User: The target is a DUF4116 domain-containing protein from an unclassified Variovorax.

Target sequence: MNAALQTNAAYYARLLATVQHNGFLLRTINRREWTEELMLAAVRSEGRALQLIPDPSQAVIRAAVEQDGDALRYVVEQTDEICAVACRQWLSALHHIADDDMRERVIEELIEEGVLSNHPFNEAANAPAYAG

Starting minibinder: MLSEYEKKREEAGKEFQRKFARFFLKLHEEIKREGKIDPDKVTEEQLKEFYEEFLEREGVDEESLKLVEDYAFEVFKKIFKKILIR

Folding the sequences together gives this model.
């Protein structure tokens, strides 16, 4: 590999390391250099860095909410899947779901998965009986 | 294999979880709008007041409540913390 290619690879590795250290540092990098890999690295470091990315891919959105469910607040085109991913990471993300019908569907999914509570209601077969 | 009682209790428990989630989402909006309550500093006595308000506002079925009343408030507190506190 010639020296120019090694220099470019080293430069790119430094960009990755920068956003891996602090995803918000994506804003310091020229947008022409924002590859899918770089944006993924940024949101995997800090999910809220999603707010810096215009028109993000579904993969970037998913990675962001997997890192921090609160990043759902920056998702313009919400889907049942992305909302559920966000809420599994942090249940409070439910209040960021804009569509009421979608929120209800996500609540149902989370209940069936035991995410809302693994309290005795979800373990009713093992709960002790109490006199009323 | 769940008995008929256990099936009714499980169904009631899921229904209360739905109602708790809806109530807390409404409460979150009210807290943000009015700005008078810090969820991180809510006492158990205040949680009991929220629980009593929940029972009034959501039109809770008394038969379903009896099935889960031994645990309902504890689950109410747990879900409050998961939705309103990080």
């Amino acid at each position: 590999m010639n020296a120019a290619l090694q220099t470019n690879a080293a430069y790119y590795a430094r960009l990755l390391a920068t956003v891996q250290h602090n995803g918000f540092l994506l804003r310091t990098i020229n947008r022409r250099e924002w590859t899918e890999e770089l944006m993924l690295a940024a949101v995997r470091s800090e999910g809220r860095a999603l707010q810096l990315i215009p028109d993000p891919s579904q993969a970037v959105i998913r990675a962001a909410v997997e890192q921090d469910g609160d990043a759902l607040r920056y998702v313009v085109e919400q889907t049942d899947e992305i909302c559920a991913v966000a809420c599994r990471q942090w249940l409070s993300a439910l209040h960021h779901i804009a569509d009421d019908d979608m929120r209800e569907r996500v609540i149902e999914e989370l209940i069936e998965e035991g995410v809302l509570s693994n309290h005795p209601f979800n373990e009713a077969a093992n709960a002790p009986a109490y006199a009323g | 294999m769940l008995s008929e009682y256990e099936k009714k209790r499980e169904e009631a428990g899921k229904e209360f979880q739905r109602k708790f989630a809806r109530f807390f989402l409404k409460l979150h909006e009210e807290i943000k709008r009015e700005g008078k309550i810090d969820p991180d500093k809510v006492t158990e006595e205040q949680l009991k007041e929220f629980y009593e308000e929940f029972l009034e506002r959501e039109g809770v079925d008394e038969e379903s409540l009896k099935l889960v009343e031994d645990y309902a408030f504890e689950v109410f507190k747990k879900i409050f913390k998961k939705i309103l506190i990080r």

Expert: All structures and outcomes here come from computer predictions, not laboratory measurements.

User: What happens with histidine in place of both Phe16 and Val68 in the binder?

Expert: Predicted binding is much weaker. Neither original residue steadily contacts the target, and the mutant cannot be placed reliably. Losing two hydrophobic side chains may disturb the binder's own fold.

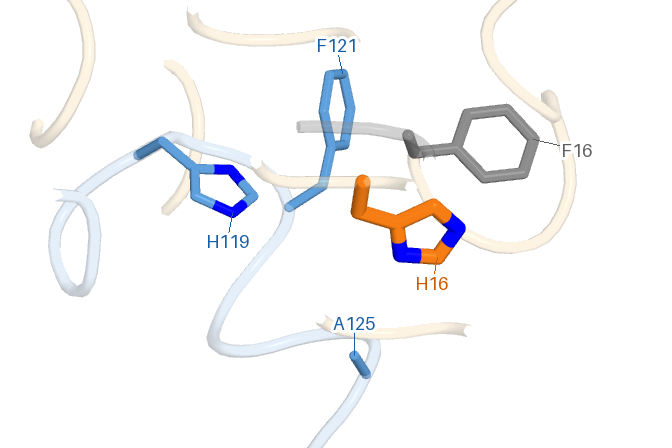
Histidine in place of Phe16 near target His119, Phe121 and Ala125, with the old side chain gray, the new one orange and target residues blue. Dashes in these pictures mark polar contacts in a single prediction; the text goes by what most predictions agree on, which may be fewer bonds.

User: And glutamine in place of Val75?

Expert: It underperforms in silico. Valine only grazes target Ser117, while glutamine hydrogen-bonds to the backbone of target Leu116. That added bond does not explain the decline.

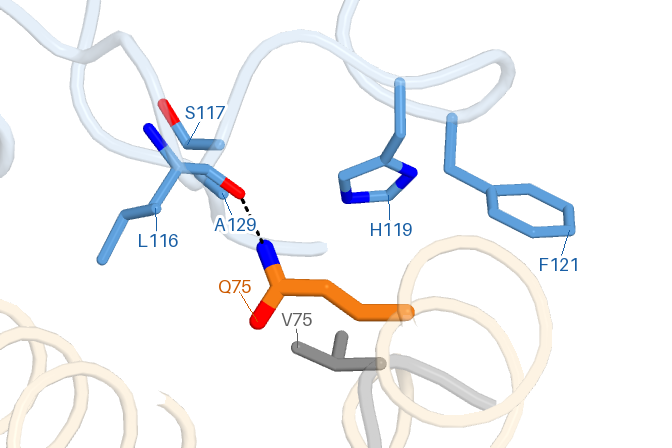
Glutamine in place of Val75, with target Leu116, Ser117 and His119.

User: What about aspartate in place of Val75, with valine in place of Lys78?

Expert: Predicted affinity increases, making this mutant the parent. Asp75 rests against target Ser117 and hydrogen-bonds to it, a natural pairing of carboxylate and hydroxyl. Lys78 brushed target Asn118, whereas Val78 lightly meets Leu116 through Asn118. The binder also shifts, so neither mutation can be credited alone.

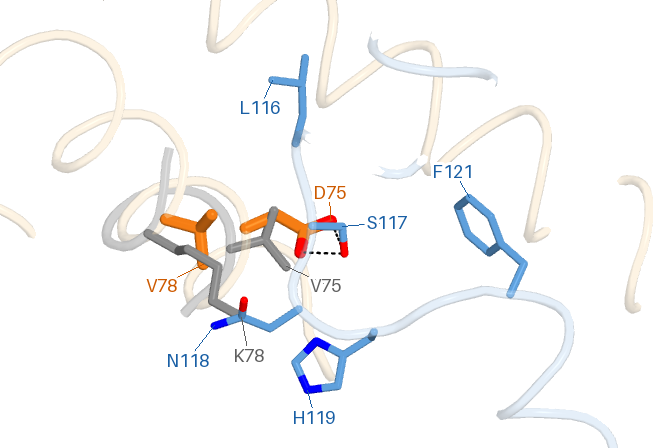
Aspartate in place of Val75 and valine in place of Lys78, with target Leu116 through His119.

User: Does threonine in place of Ser3 matter?

Expert: Predicted binding is essentially unchanged. Neither side chain in this loop holds a contact with the target. Binder Ile83 loses its backbone hydrogen bond to target Ser92, at no apparent cost.

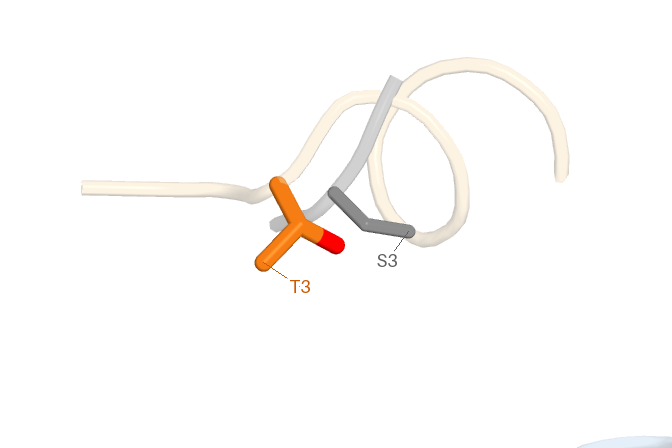
Threonine in place of Ser3, with no target residue close enough to draw.

User: How about lysine in place of Glu10 and leucine in place of Tyr71?

Expert: The mutant performs like the parent in silico. Position 10 leans on target Phe121 with either charge, suggesting that the contact relies on its hydrocarbon portion. Loop position 71 trades target His119 for Phe121.

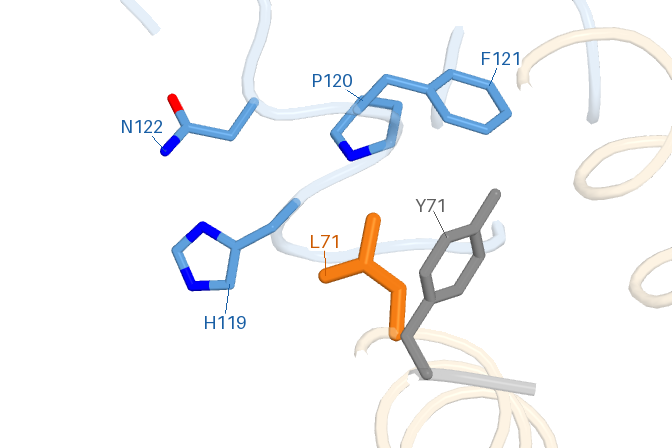
Leucine in place of Tyr71, with target His119 through Asn122.

User: What do methionine in place of Leu25 and glutamate in place of His28 do?

Expert: They are predicted to boost binding, and both carry forward. In the first helix, Met25 covers target Leu94 and His95 as leucine did. His28 simply lay against His95, but Glu28 hydrogen-bonds to it and to target Ser92. These bonds plausibly help, though the mutations arrive together.

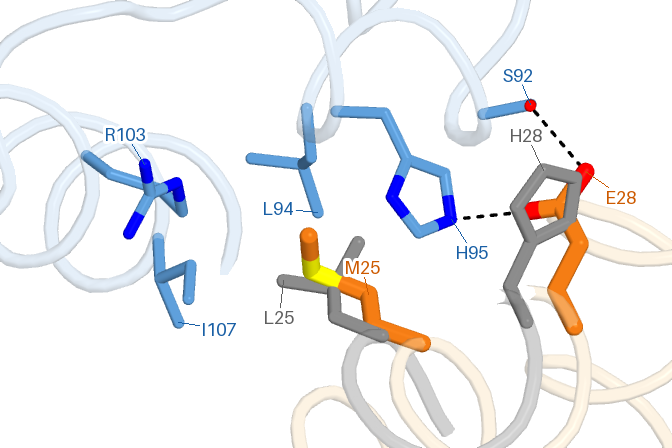
Methionine in place of Leu25 and glutamate in place of His28, with target Ser92, Leu94 and His95.

User: And tyrosine in place of Leu2?

Expert: Predicted affinity holds level. Neither residue at this end of the binder engages the target steadily, so the ring adds no contact.

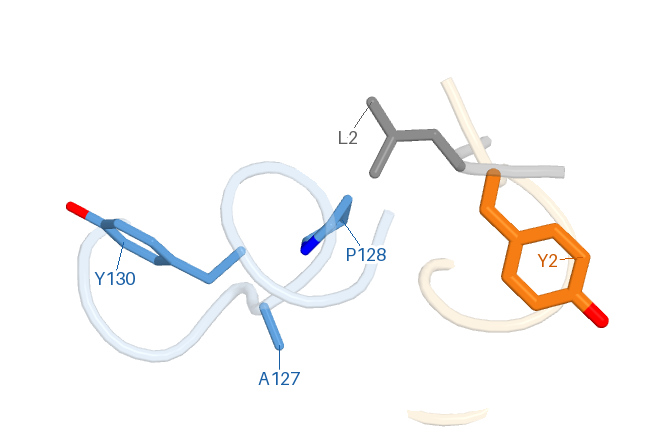
Tyrosine in place of Leu2, with target Ala127, Pro128 and Tyr130.

User: What about lysine in place of Arg18?

Expert: Predicted binding stays about the same. Lysine preserves arginine's salt bridge with target Glu108 and also touches Ile111. Either long, positive side chain appears to serve at this first-helix position.

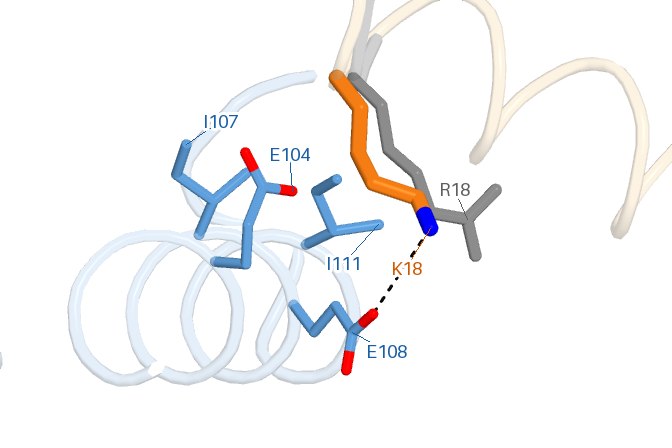
Lysine in place of Arg18, with target Glu108 and Ile111.

User: How does the binder fare with phenylalanine in place of Leu2 and methionine in place of Gln17?

Expert: Predicted affinity decreases sharply. Position 2 still has no steady contact, and Met17 meets target Ile111 and Leu116 just as glutamine did. Binder Glu29 loses contact with target His95, and binder Lys82 loses its backbone hydrogen bond with target Leu91. These distant changes leave the cause unclear.

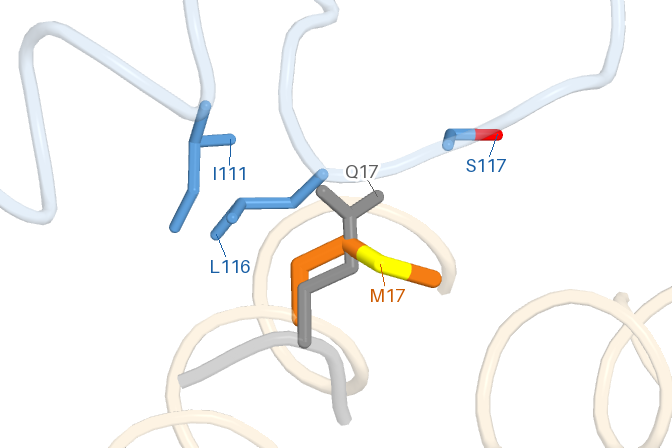
Methionine in place of Gln17, with target Ile111, Leu116 and Ser117.

User: What about leucine in place of Met25, with arginine in place of Lys82?

Expert: This pair is predicted to diminish binding. Leu25 retains target Leu94 and His95, adding a backbone hydrogen bond to the latter. In the fourth helix, Arg82 still touches target Leu91 but trades the backbone-to-backbone bond there for bonds to the backbones of target Arg88 and Val115. That trade may be unfavorable, though it is not isolated.

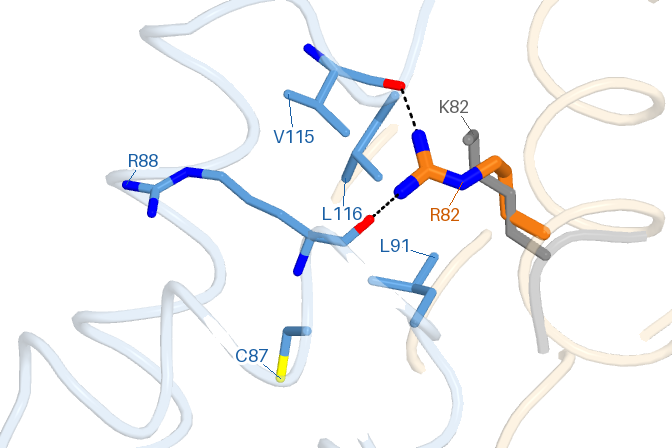
Arginine in place of Lys82, with target Arg88, Leu91 and Val115.

User: And glutamate in place of Val78?

Expert: Predicted binding is weaker. Valine skims target Leu116 through Asn118, but glutamate brushes only Asn118, and binder Lys82 comes away from target Leu91. A small nonpolar residue may seat this helix better than an acidic one.

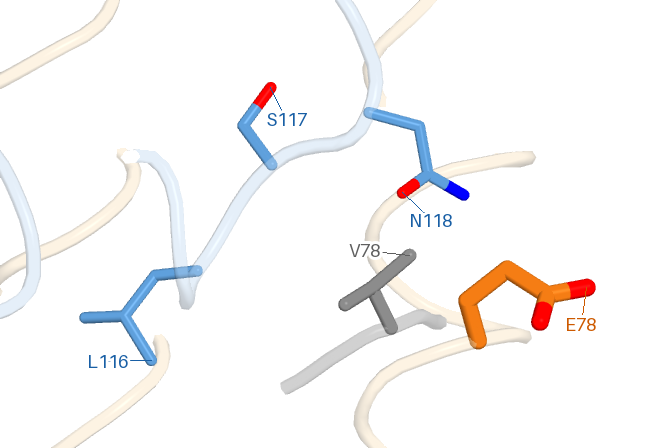
Glutamate in place of Val78, with target Leu116, Ser117 and Asn118.

User: What comes of isoleucine in place of Gln17 and glutamine in place of Glu28?

Expert: The mutant matches the parent in silico. Ile17 keeps target Ile111 and Leu116 and adds Phe121. Gln28 preserves the hydrogen bonds to target Ser92 and His95, suggesting that they need a polar group but no negative charge.

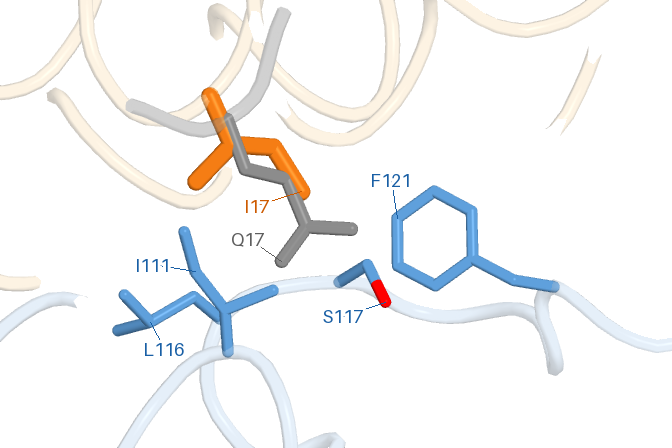
Isoleucine in place of Gln17, with target Ile111, Leu116 and Phe121.

User: How about alanine in place of Tyr71 and serine in place of Ile85?

Expert: It underperforms badly in silico. Tyr71 spans target His119 and Phe121, while alanine reaches only Phe121. Position 85 grazes target Trp90 either way, and binder Lys82 loses its backbone bond with target Leu91. Shrinking two bulky loop residues may remove support, but their effects cannot be separated.

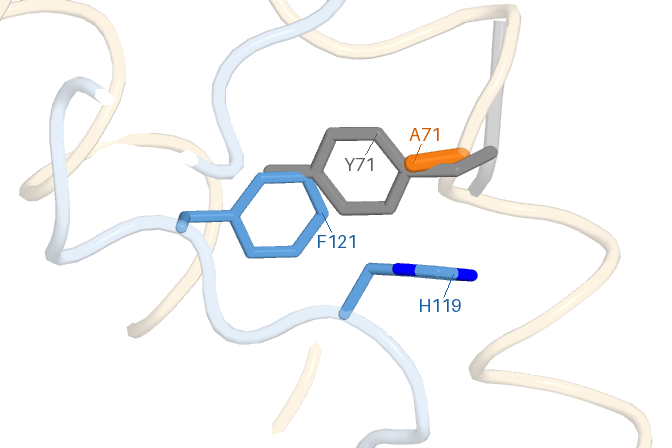
Alanine in place of Tyr71, with target His119 and Phe121.

User: And tryptophan in place of Arg18, with tyrosine in place of Met25?

Expert: Predicted binding is far weaker, and the modelled complex is too uncertain to read contacts from. Tryptophan cannot reproduce arginine's salt bridge with target Glu108, and tyrosine may crowd target Leu94 and His95 where methionine fits. Either could be responsible.

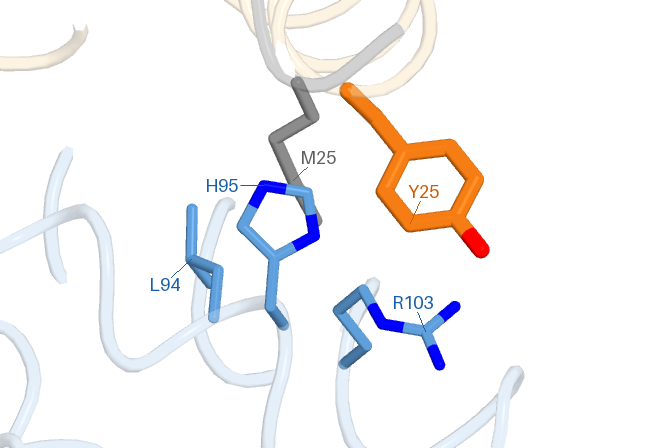
Tyrosine in place of Met25, laid onto the parent's pose, with target Leu94, His95 and Arg103.

User: What does valine in place of Met25 do?

Expert: Predicted affinity decreases. Valine touches the same target residues, Leu94 and His95, so the contacts alone do not explain it. Being shorter and branched near the backbone, it may fill the space less well or suit the helix less.

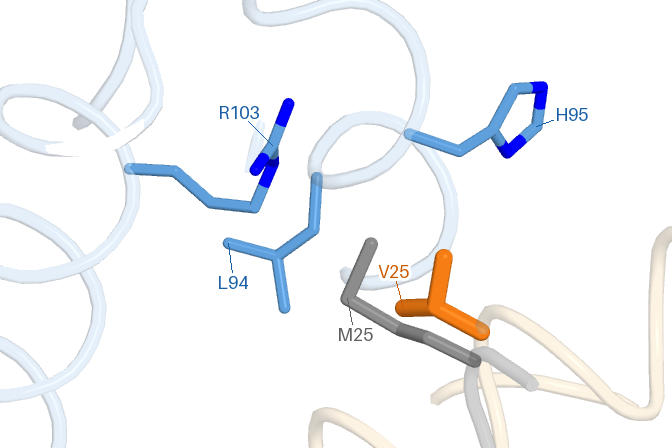
Valine in place of Met25, with target Leu94, His95 and Arg103.

User: And valine in place of Ala21?

Expert: It outperforms the parent in silico and takes over that role. Alanine has no steady target contact, whereas valine reaches from the first helix to target Ile107, probably filling a hydrophobic gap. Binder Arg9 also gains contact with target Phe121, and binder Arg86 forms a salt bridge with target Asp70.

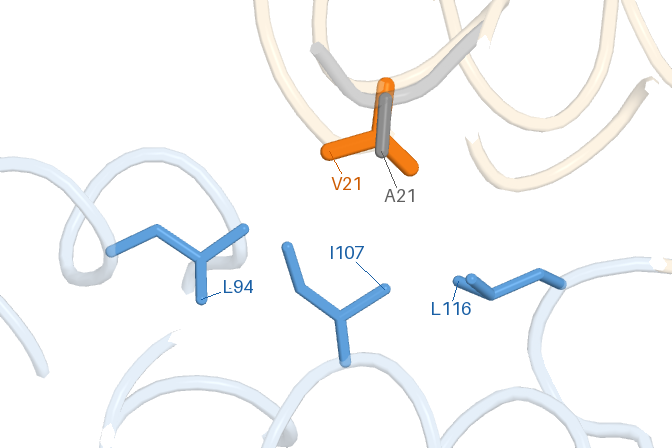
Valine in place of Ala21, with target Leu94, Ile107 and Leu116.

User: What about isoleucine in place of Val21 and leucine in place of Met25?

Expert: Predicted binding is comparable, so the parent stays. Ile21 keeps target Ile107 and adds Leu116, while Leu25 still covers target Leu94 and His95. This patch seems to tolerate similar hydrophobic side chains.

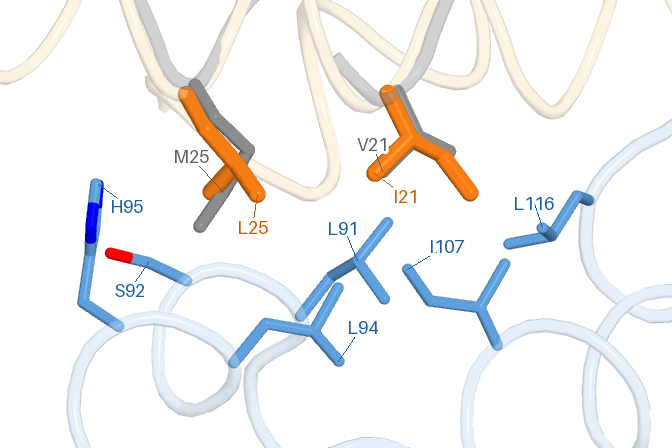
Isoleucine in place of Val21 and leucine in place of Met25, with target Leu94, His95, Ile107 and Leu116.

User: And glutamine in place of Arg9, with lysine in place of Val21?

Expert: These are predicted to diminish binding greatly, and no dependable bound arrangement emerges. In the parent, Arg9 touches target Phe121 and Val21 touches Ile107. Putting a charge against that hydrophobic surface is a likely cause, though Gln9 may contribute.

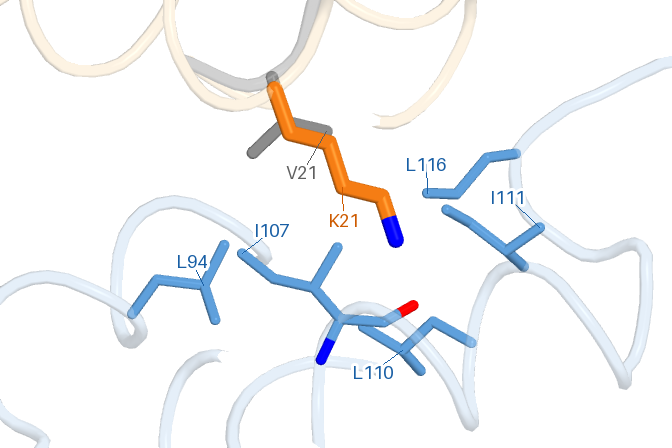
Lysine in place of Val21, laid onto the parent's pose, with target Leu94, Ile107 and Leu116.

User: Which design is best overall, and what does this target want?

Expert: The best carries Val21, Met25, Glu28, Asp75 and Val78. Its predicted binding is much stronger than the starting design's, and its interface is modelled with confidence.

Final sequence: MLSEYEKKREEAGKEFQRKFVRFFMKLEEEIKREGKIDPDKVTEEQLKEFYEEFLEREGVDEESLKLVEDYAFEDFKVIFKKILIR

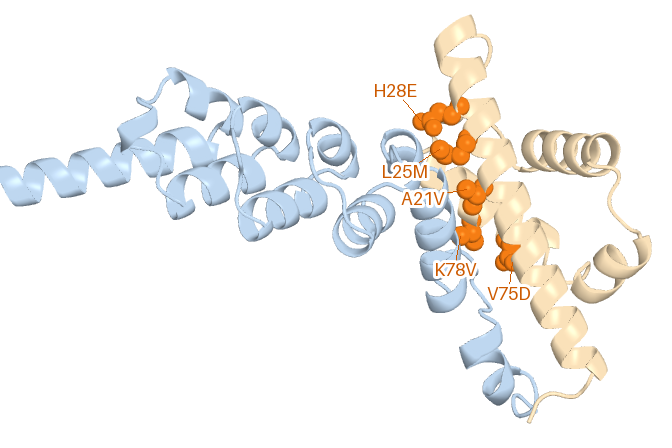
The final complex, with the target pale blue, the binder pale orange and side chains that differ from the start as orange spheres.

Along the binder's first helix, the predictions favor valine or isoleucine at 21 against target Ile107, methionine or perhaps leucine at 25 over target Leu94 and His95, and glutamate or glutamine at 28 to hydrogen-bond with target Ser92 and His95. Binder Lys14, Arg18 and Arg22 pair with target Glu112, Glu108 and Glu104, and lysine also serves at 18.

In the fourth helix, they favor Asp75 beside target Ser117 together with Val78 against target Leu116. Binder Lys82 and Ile83 hold target Leu91, while in the loops binder Tyr71 meets target Phe121 and binder Arg86 bridges to target Asp68 and Asp70.

The predictions argue against valine at 25, glutamine at 75 and glutamate at 78. With less certainty, because these mutations come in pairs, they also disfavor a charge at 21, methionine at 17 with phenylalanine at 2, arginine at 82, aromatic rings at 18 and 25, small residues at 71 and 85, and histidines at 16 and 68.